# Changes to a helical minibinder against RsfS

The target was the ribosomal silencing factor RsfS from Verrucomicrobiota. All structures and binding outcomes here were computed, and none was measured experimentally.

Target sequence: MEPEELAKSCAQFASDKKAEGIVVLDMREISTFTDFFVICSGTSEPHLKAIAGEIESRLRVDHGVRPAAVDGFPASQWIVLDYMQVIVHVFHQERRDFYSLEDLWSDAPRLPLAL

Starting design: QKKSEKEELEEALERLEKILERWFNRLDRKLEKKIEEIREAFKDAKDDDSKKEEEELIEFARKKTDRQRRNFVRLFSEMKSALEKELAALQ

The two are predicted to dock like this:
């Protein structure tokens, strides 16, 4: 699955579970670490789990794609799905503004999304 | 039985450190691979201009990687500080 398609799919599946503030940062010209950050927010621990679970399940079922790592899940306020060339960040909305990933990588172009 | 809120926060702090370590290791591996690619692309070029270009590309790659390290340190420091504040509030 191409990294841009993977990132857009993650954003769509997050949107299907009513994640808020969905942004895809294009990291390809900024870092060799990953190609895209997908960033979104939920309102509660069950909501964060539902968002992350939807992304993981749909990618597995529809595309046979599995993450290299799932991190931060027990912390309940930040979940990371590491697909190597795409890193998905699911934040509780209170943490989203405080950590401000968009500001840390403010020079990353945003991928246009049709959600 | 559910872990206590204190135990969950303490585990989250430990995981943050391990996540950061893994991400730094990935940054290092990606930089090493990028440098190898640059050196391979210039392996047969012997003139001074080509050698200078090679070293400039490597320095640029290092600078971009250092920037990413700084961003991750800032992010993880803020996450750690937030978790420590929550843990202290339980005392």
């Amino acid at each position: 699955m191409e990294p841009e398609e993977l990132a857009k799919s993650c954003a769509q599946f997050a949107s299907d579970k009513k994640a808020e503030g969905i942004v895809v940062l294009d990291m390809r010209e900024i870092s060799t670490f990953t190609d895209f950050f997908v960033i979104c927010s939920g309102t509660s621990e069950p909501h964060l789990k539902a968002i992350a679970g939807e992304i993981e399940s749909r990618l597995r079922v529809d595309h046979g794609v599995r993450p290299a790592a799932v991190d931060g899940f027990p912390a309940s306020q930040w979940i990371v799905l590491d697909y190597m060339q795409v890193i998905v960040h699911v934040f509780h909305q209170e943490r989203r503004d405080f950590y401000s990933l968009e500001d840390l990588w403010s020079d990353a172009p945003r991928l246009p999304l049709a959600l | 039985q559910k872990k206590s809120e204190k135990e969950e926060l303490e585990e989250a702090l430990e995981r943050l450190e391990k996540i950061l370590e893994r991400w730094f290791n990935r940054l290092d591996r990606k930089l090493e691979k990028k440098i190898e690619e640059i050196r391979e692309a210039f392996k047969d070029a012997k003139d001074d201009d080509s050698k200078k270009e090679e070293e400039e590309l490597i320095e640029f790659a290092r600078k971009k990687t250092d920037r990413q390290r700084r961003n991750f340190v800032r992010l993880f420091s803020e996450m750690k500080s937030a978790l420590e504040k929550e843990l202290a509030a339980l005392q």

The 91-residue binder met the target with two helices. From the first, L16, I19 and W23 lay against the target's W78, while R22 and R26 formed salt bridges with its D71 and D82. From the second, K64 and Q68 reached the target's E29–S31 loop, F72 met its F33, F37 and W105, and L75 and M79 rested against its Y99. Each mutant was built on the running best, initially this design.

## 1. L16W

L16, on the binder's first helix, touched the target's W78. Where L16W was made, predicted affinity slipped. The tryptophan still met W78, and the binder's L75 gained contact with it, but I19 and W23 lost theirs. The larger ring probably crowded its neighbours off this shared surface.

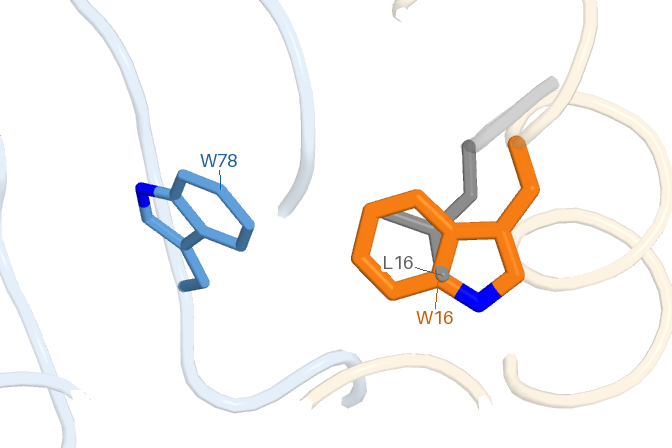
L16W beside target W78, with the old side chain gray, the new one orange and target residues blue. The close-ups each come from a single predicted structure, whose polar contacts are dashed; a bond that most other predictions lack is treated as absent in the text.

## 2. K64G

K64, on the second helix, hydrogen-bonded to the backbone of target E29 and leaned against I30. K64G seemed to diminish predicted affinity. Glycine made no lasting contact with the target, and its flexibility may also have loosened the helix.

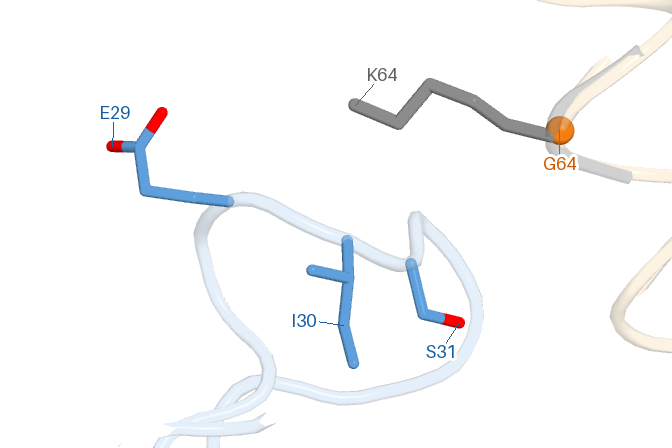
K64G with target E29, I30 and S31.

## 3. L75F

L75, on the second helix, touched the target's Y99, L101 and L104. In prediction, the L75F mutant outperformed the running best, and the change was kept. Phenylalanine retained Y99 and L101, gave up L104 and reached W78 and F91. Its ring probably filled this largely aromatic pocket more completely than leucine had.

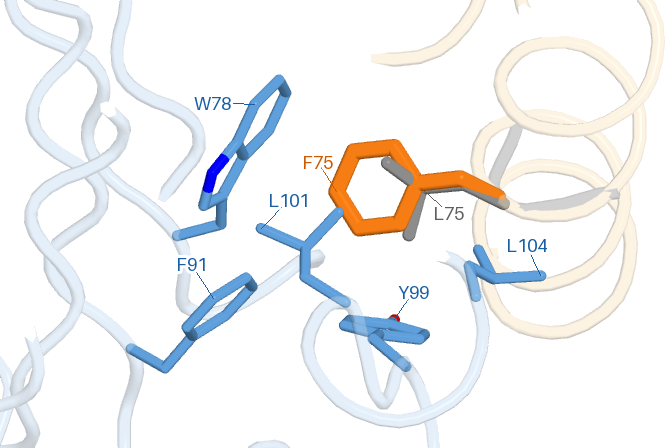
L75F with target W78, F91, Y99, L101 and L104.

## 4. K64N and Q68D

The binder's K64 contacted target E29 and I30. One turn along, Q68 touched S31 and hydrogen-bonded to W105 and the I30 backbone. Upon K64N and Q68D, the complex was predicted to form more readily, and both were carried forward.

N64 lay against I30 and S31. D68 hydrogen-bonded to S31, W105 and the backbone of T32 and F33, while the binder's T65 gained a bond to T32. A short carboxylate plausibly suited the loop's hydroxyl and backbone NH groups, but neither change could be credited alone.

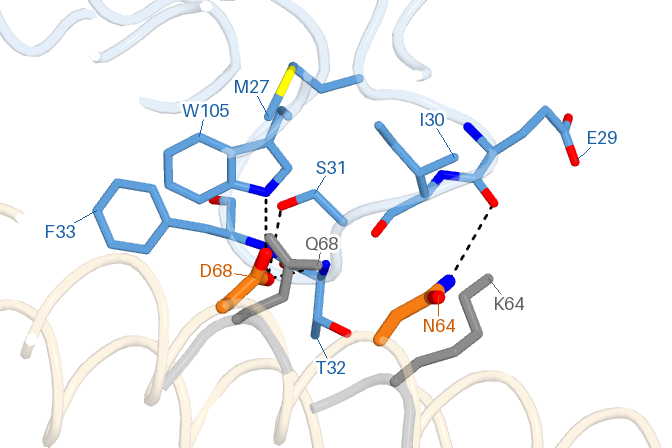
Q68D and K64N with the target's E29–F33 loop and W105.

## 5. W23V and N64W

W23, on the first helix, touched target F33, W78 and V80, and N64 touched I30 and S31. Where W23V and N64W were made together, modelled affinity fell. V23 kept only F33 and W64 only I30, and the binder's D68 lost its bonds to the loop backbone. Lost hydrophobic coverage at 23 was a likely cause, though bulk at 64 could have contributed.

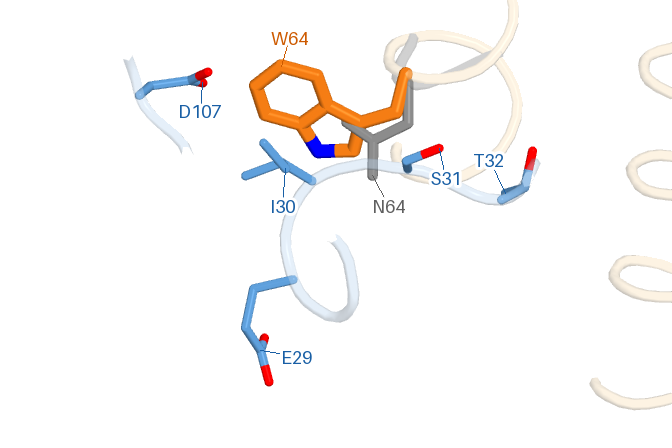
N64W with target E29, I30, S31, T32 and D107.

## 6. E86R

E86, late in the second helix, formed a salt bridge with target R95. E86R seemed to leave predicted affinity intact and was not adopted. Arginine hydrogen-bonded to the backbone of target A75 instead. Tolerance of a charge reversal suggested that the bridge added little.

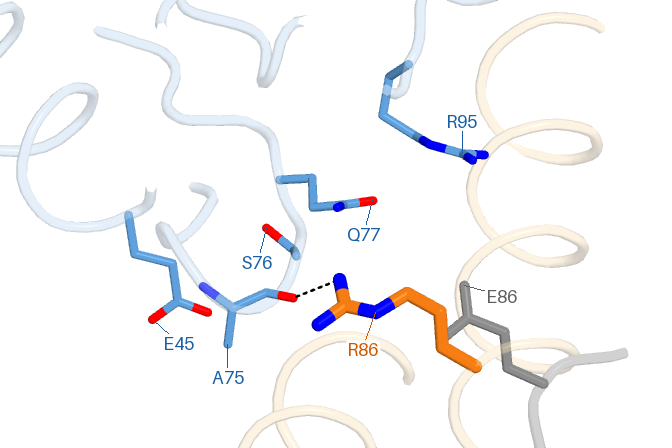
E86R with target A75, S76 and R95.

## 7. E86D

The same glutamate, paired with target R95, was shortened to aspartate. The E86D mutant's computed binding paralleled the running best, which stayed in place. D86 preserved the salt bridge, again suggesting an undemanding position at the edge of the interface.

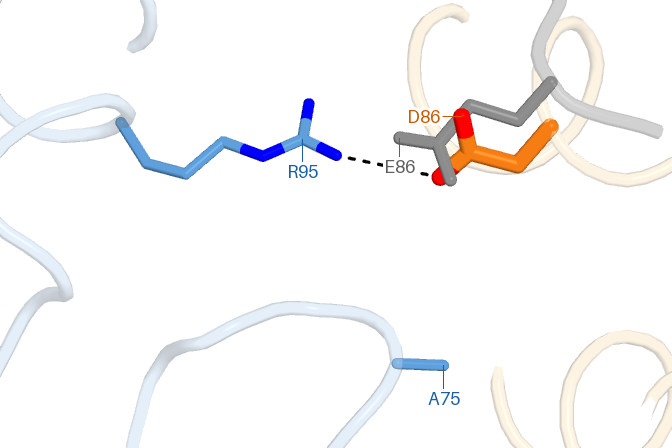
E86D with target A75 and R95.

## 8. R22A

R22, on the first helix, paired with target D71. Upon R22A, the modelled complex formed about as readily, and the change was set aside. Alanine had no persistent partner on the target. The lost bridge had perhaps been worth little because water competes well for exposed charges.

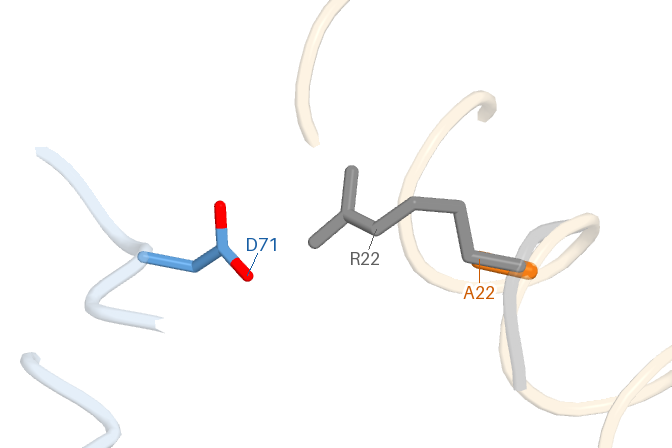
R22A with target D71.

## 9. L27G

L27, on the first helix, rested against target T32 and F33. Where L27G was made, expected affinity dropped. Glycine only grazed those residues. The change probably uncovered part of the F33 ring and may have destabilized the helix too.

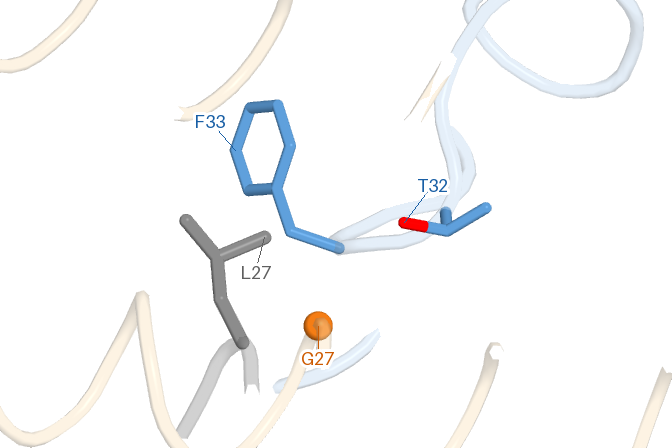
L27G with target T32 and F33.

## 10. K30N and L83F

K30, on the first helix, touched target T32 and F33, while L83, on the second, touched A75. Together, K30N and L83F seemed to leave modelled affinity unchanged, and neither was kept. N30 hydrogen-bonded to the backbone of T32 and F33, and F83 lay against S76. These may have been even trades, although opposing effects could also have cancelled.

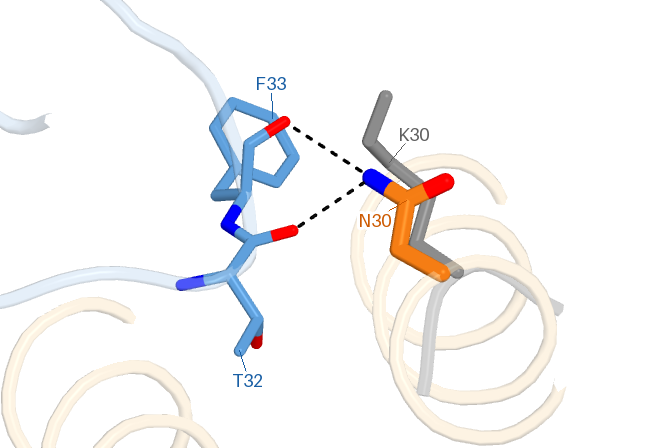
K30N with target T32 and F33.

## 11. R22H

The binder's R22, the partner of target D71, became histidine. The R22H mutant's predicted binding matched the running best without replacing it. H22 merely brushed target D82, and the binder's R15 took up a bridge with D71. That might have compensated, but alanine had done as well without it, so R22 appeared simply dispensable.

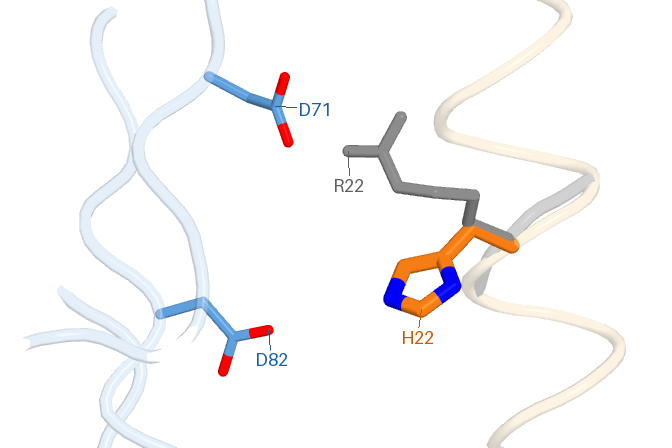
R22H with target D71 and D82.

## 12. M79K

M79, on the second helix, lay against target W78 and Y99. Upon M79K, the complex was predicted to form far less readily. The binder shifted on the target, and its A12 and L16 lost contact with F73. K79 left W78, touching F98 and Y99 and hydrogen-bonding to the F98 backbone. A charge was probably too costly to bury in methionine's hydrophobic site.

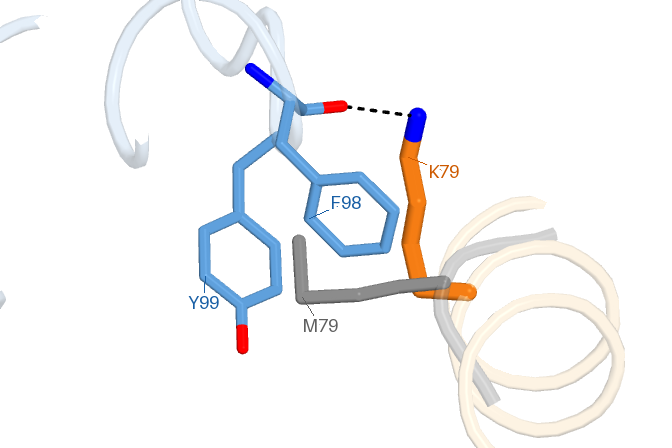
M79K with target F98 and Y99, the old binder laid onto the new pose.

## 13. R67P

R67, on the second helix, formed a salt bridge with target D107. Where R67P was made, computed affinity was preserved, and the running best stood. Proline held no stable contact with the target, so this bridge also looked expendable. The contacts did not explain why a residue that usually disrupts helices was tolerated.

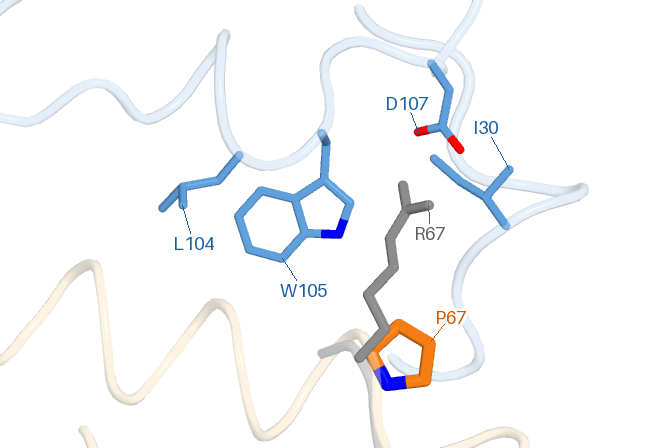
R67P with target I30, L104, W105 and D107.

## 14. W23M

The binder's W23 spanned target F33, W78 and V80. W23M seemed to diminish predicted affinity sharply. Methionine reached only F33, as valine had, and the binder's F72 lost contact with target F37. Hydrophobicity alone was apparently insufficient, since neither smaller side chain covered the surface that the broad indole did.

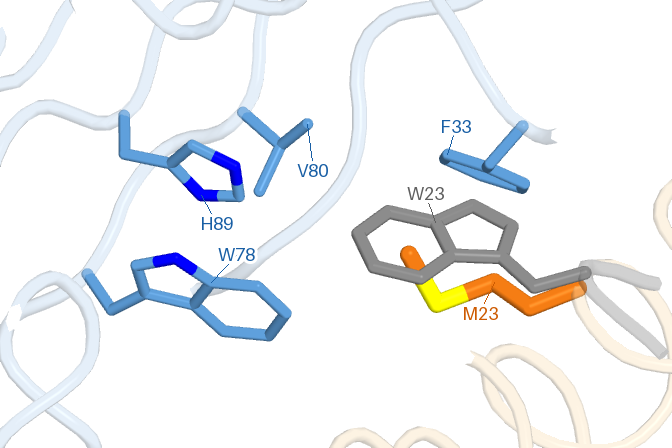
W23M with target F33, W78, V80 and H89.

## 15. N64E

The binder's N64 touched target I30 and S31. In prediction, the N64E mutant bound on a par with the running best and was not retained. E64 kept I30, while the binder's D68 lost its bonds to the T32 and F33 backbone. Neither asparagine nor those particular bonds therefore seemed essential.

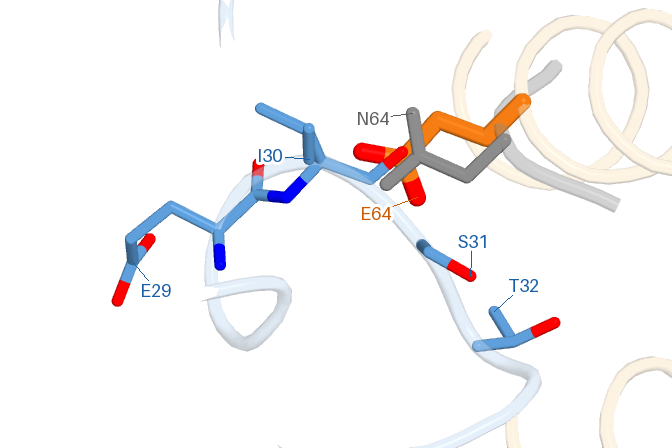
N64E with target E29, I30, S31 and T32.

## 16. I19L

I19, on the first helix, touched target D71 and W78. Upon I19L, the modelled complex formed more readily, and the change was kept. Leucine retained W78 and exchanged D71 for F73, which the binder's A12 no longer touched. Branching farther from the backbone probably fitted these rings better, and leucine also favors helices more than isoleucine does.

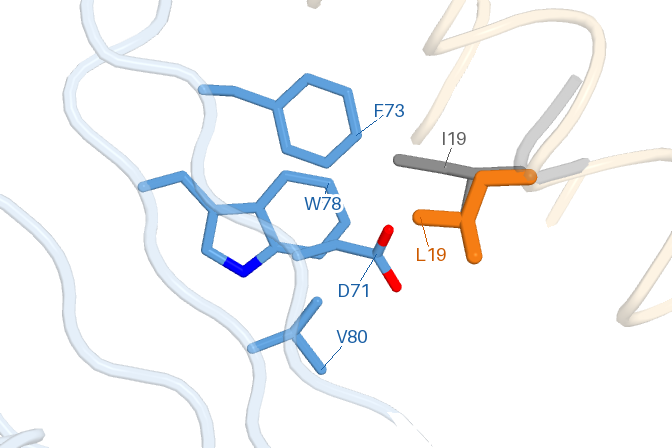
I19L with target D71, F73, W78 and V80.

## The final design

The best design overall carried I19L, K64N, Q68D and L75F. It was predicted to bind far better than the start, with a confidently modelled interface.

Final sequence: QKKSEKEELEEALERLEKLLERWFNRLDRKLEKKIEEIREAFKDAKDDDSKKEEEELIEFARKNTDRDRRNFVRFFSEMKSALEKELAALQ

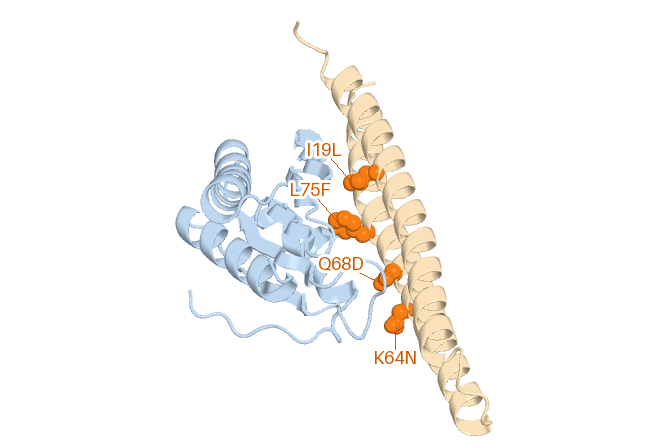
The whole final complex, with the target pale blue, the binder pale orange and side chains differing from the start as orange spheres.

## What the target wanted

The predictions favored closely fitted hydrophobic side chains over the target's aromatic face. In the binder, that meant tryptophan at 23 across F33, W78 and V80, and phenylalanine at 75 among W78, F91, Y99 and L101. Leucines at 16 and 19 suited F73 and W78, leucine at 27 covered F33, and methionine at 79 lay between W78 and Y99.

At the target's I30–F33 loop, the predictions favored short polar residues, with N64 and D68 helping as a pair and glutamate also accepted at 64. The salt bridges from binder positions 22, 67 and 86 could each be lost with little predicted effect. The binder's R26, N71 and F72 contacted the target in both the starting and final designs but were never varied.

The changes to avoid, by these predictions, were above all a smaller side chain at 23 or lysine at 79, followed by tryptophan at 16 and glycine at 27 or 64.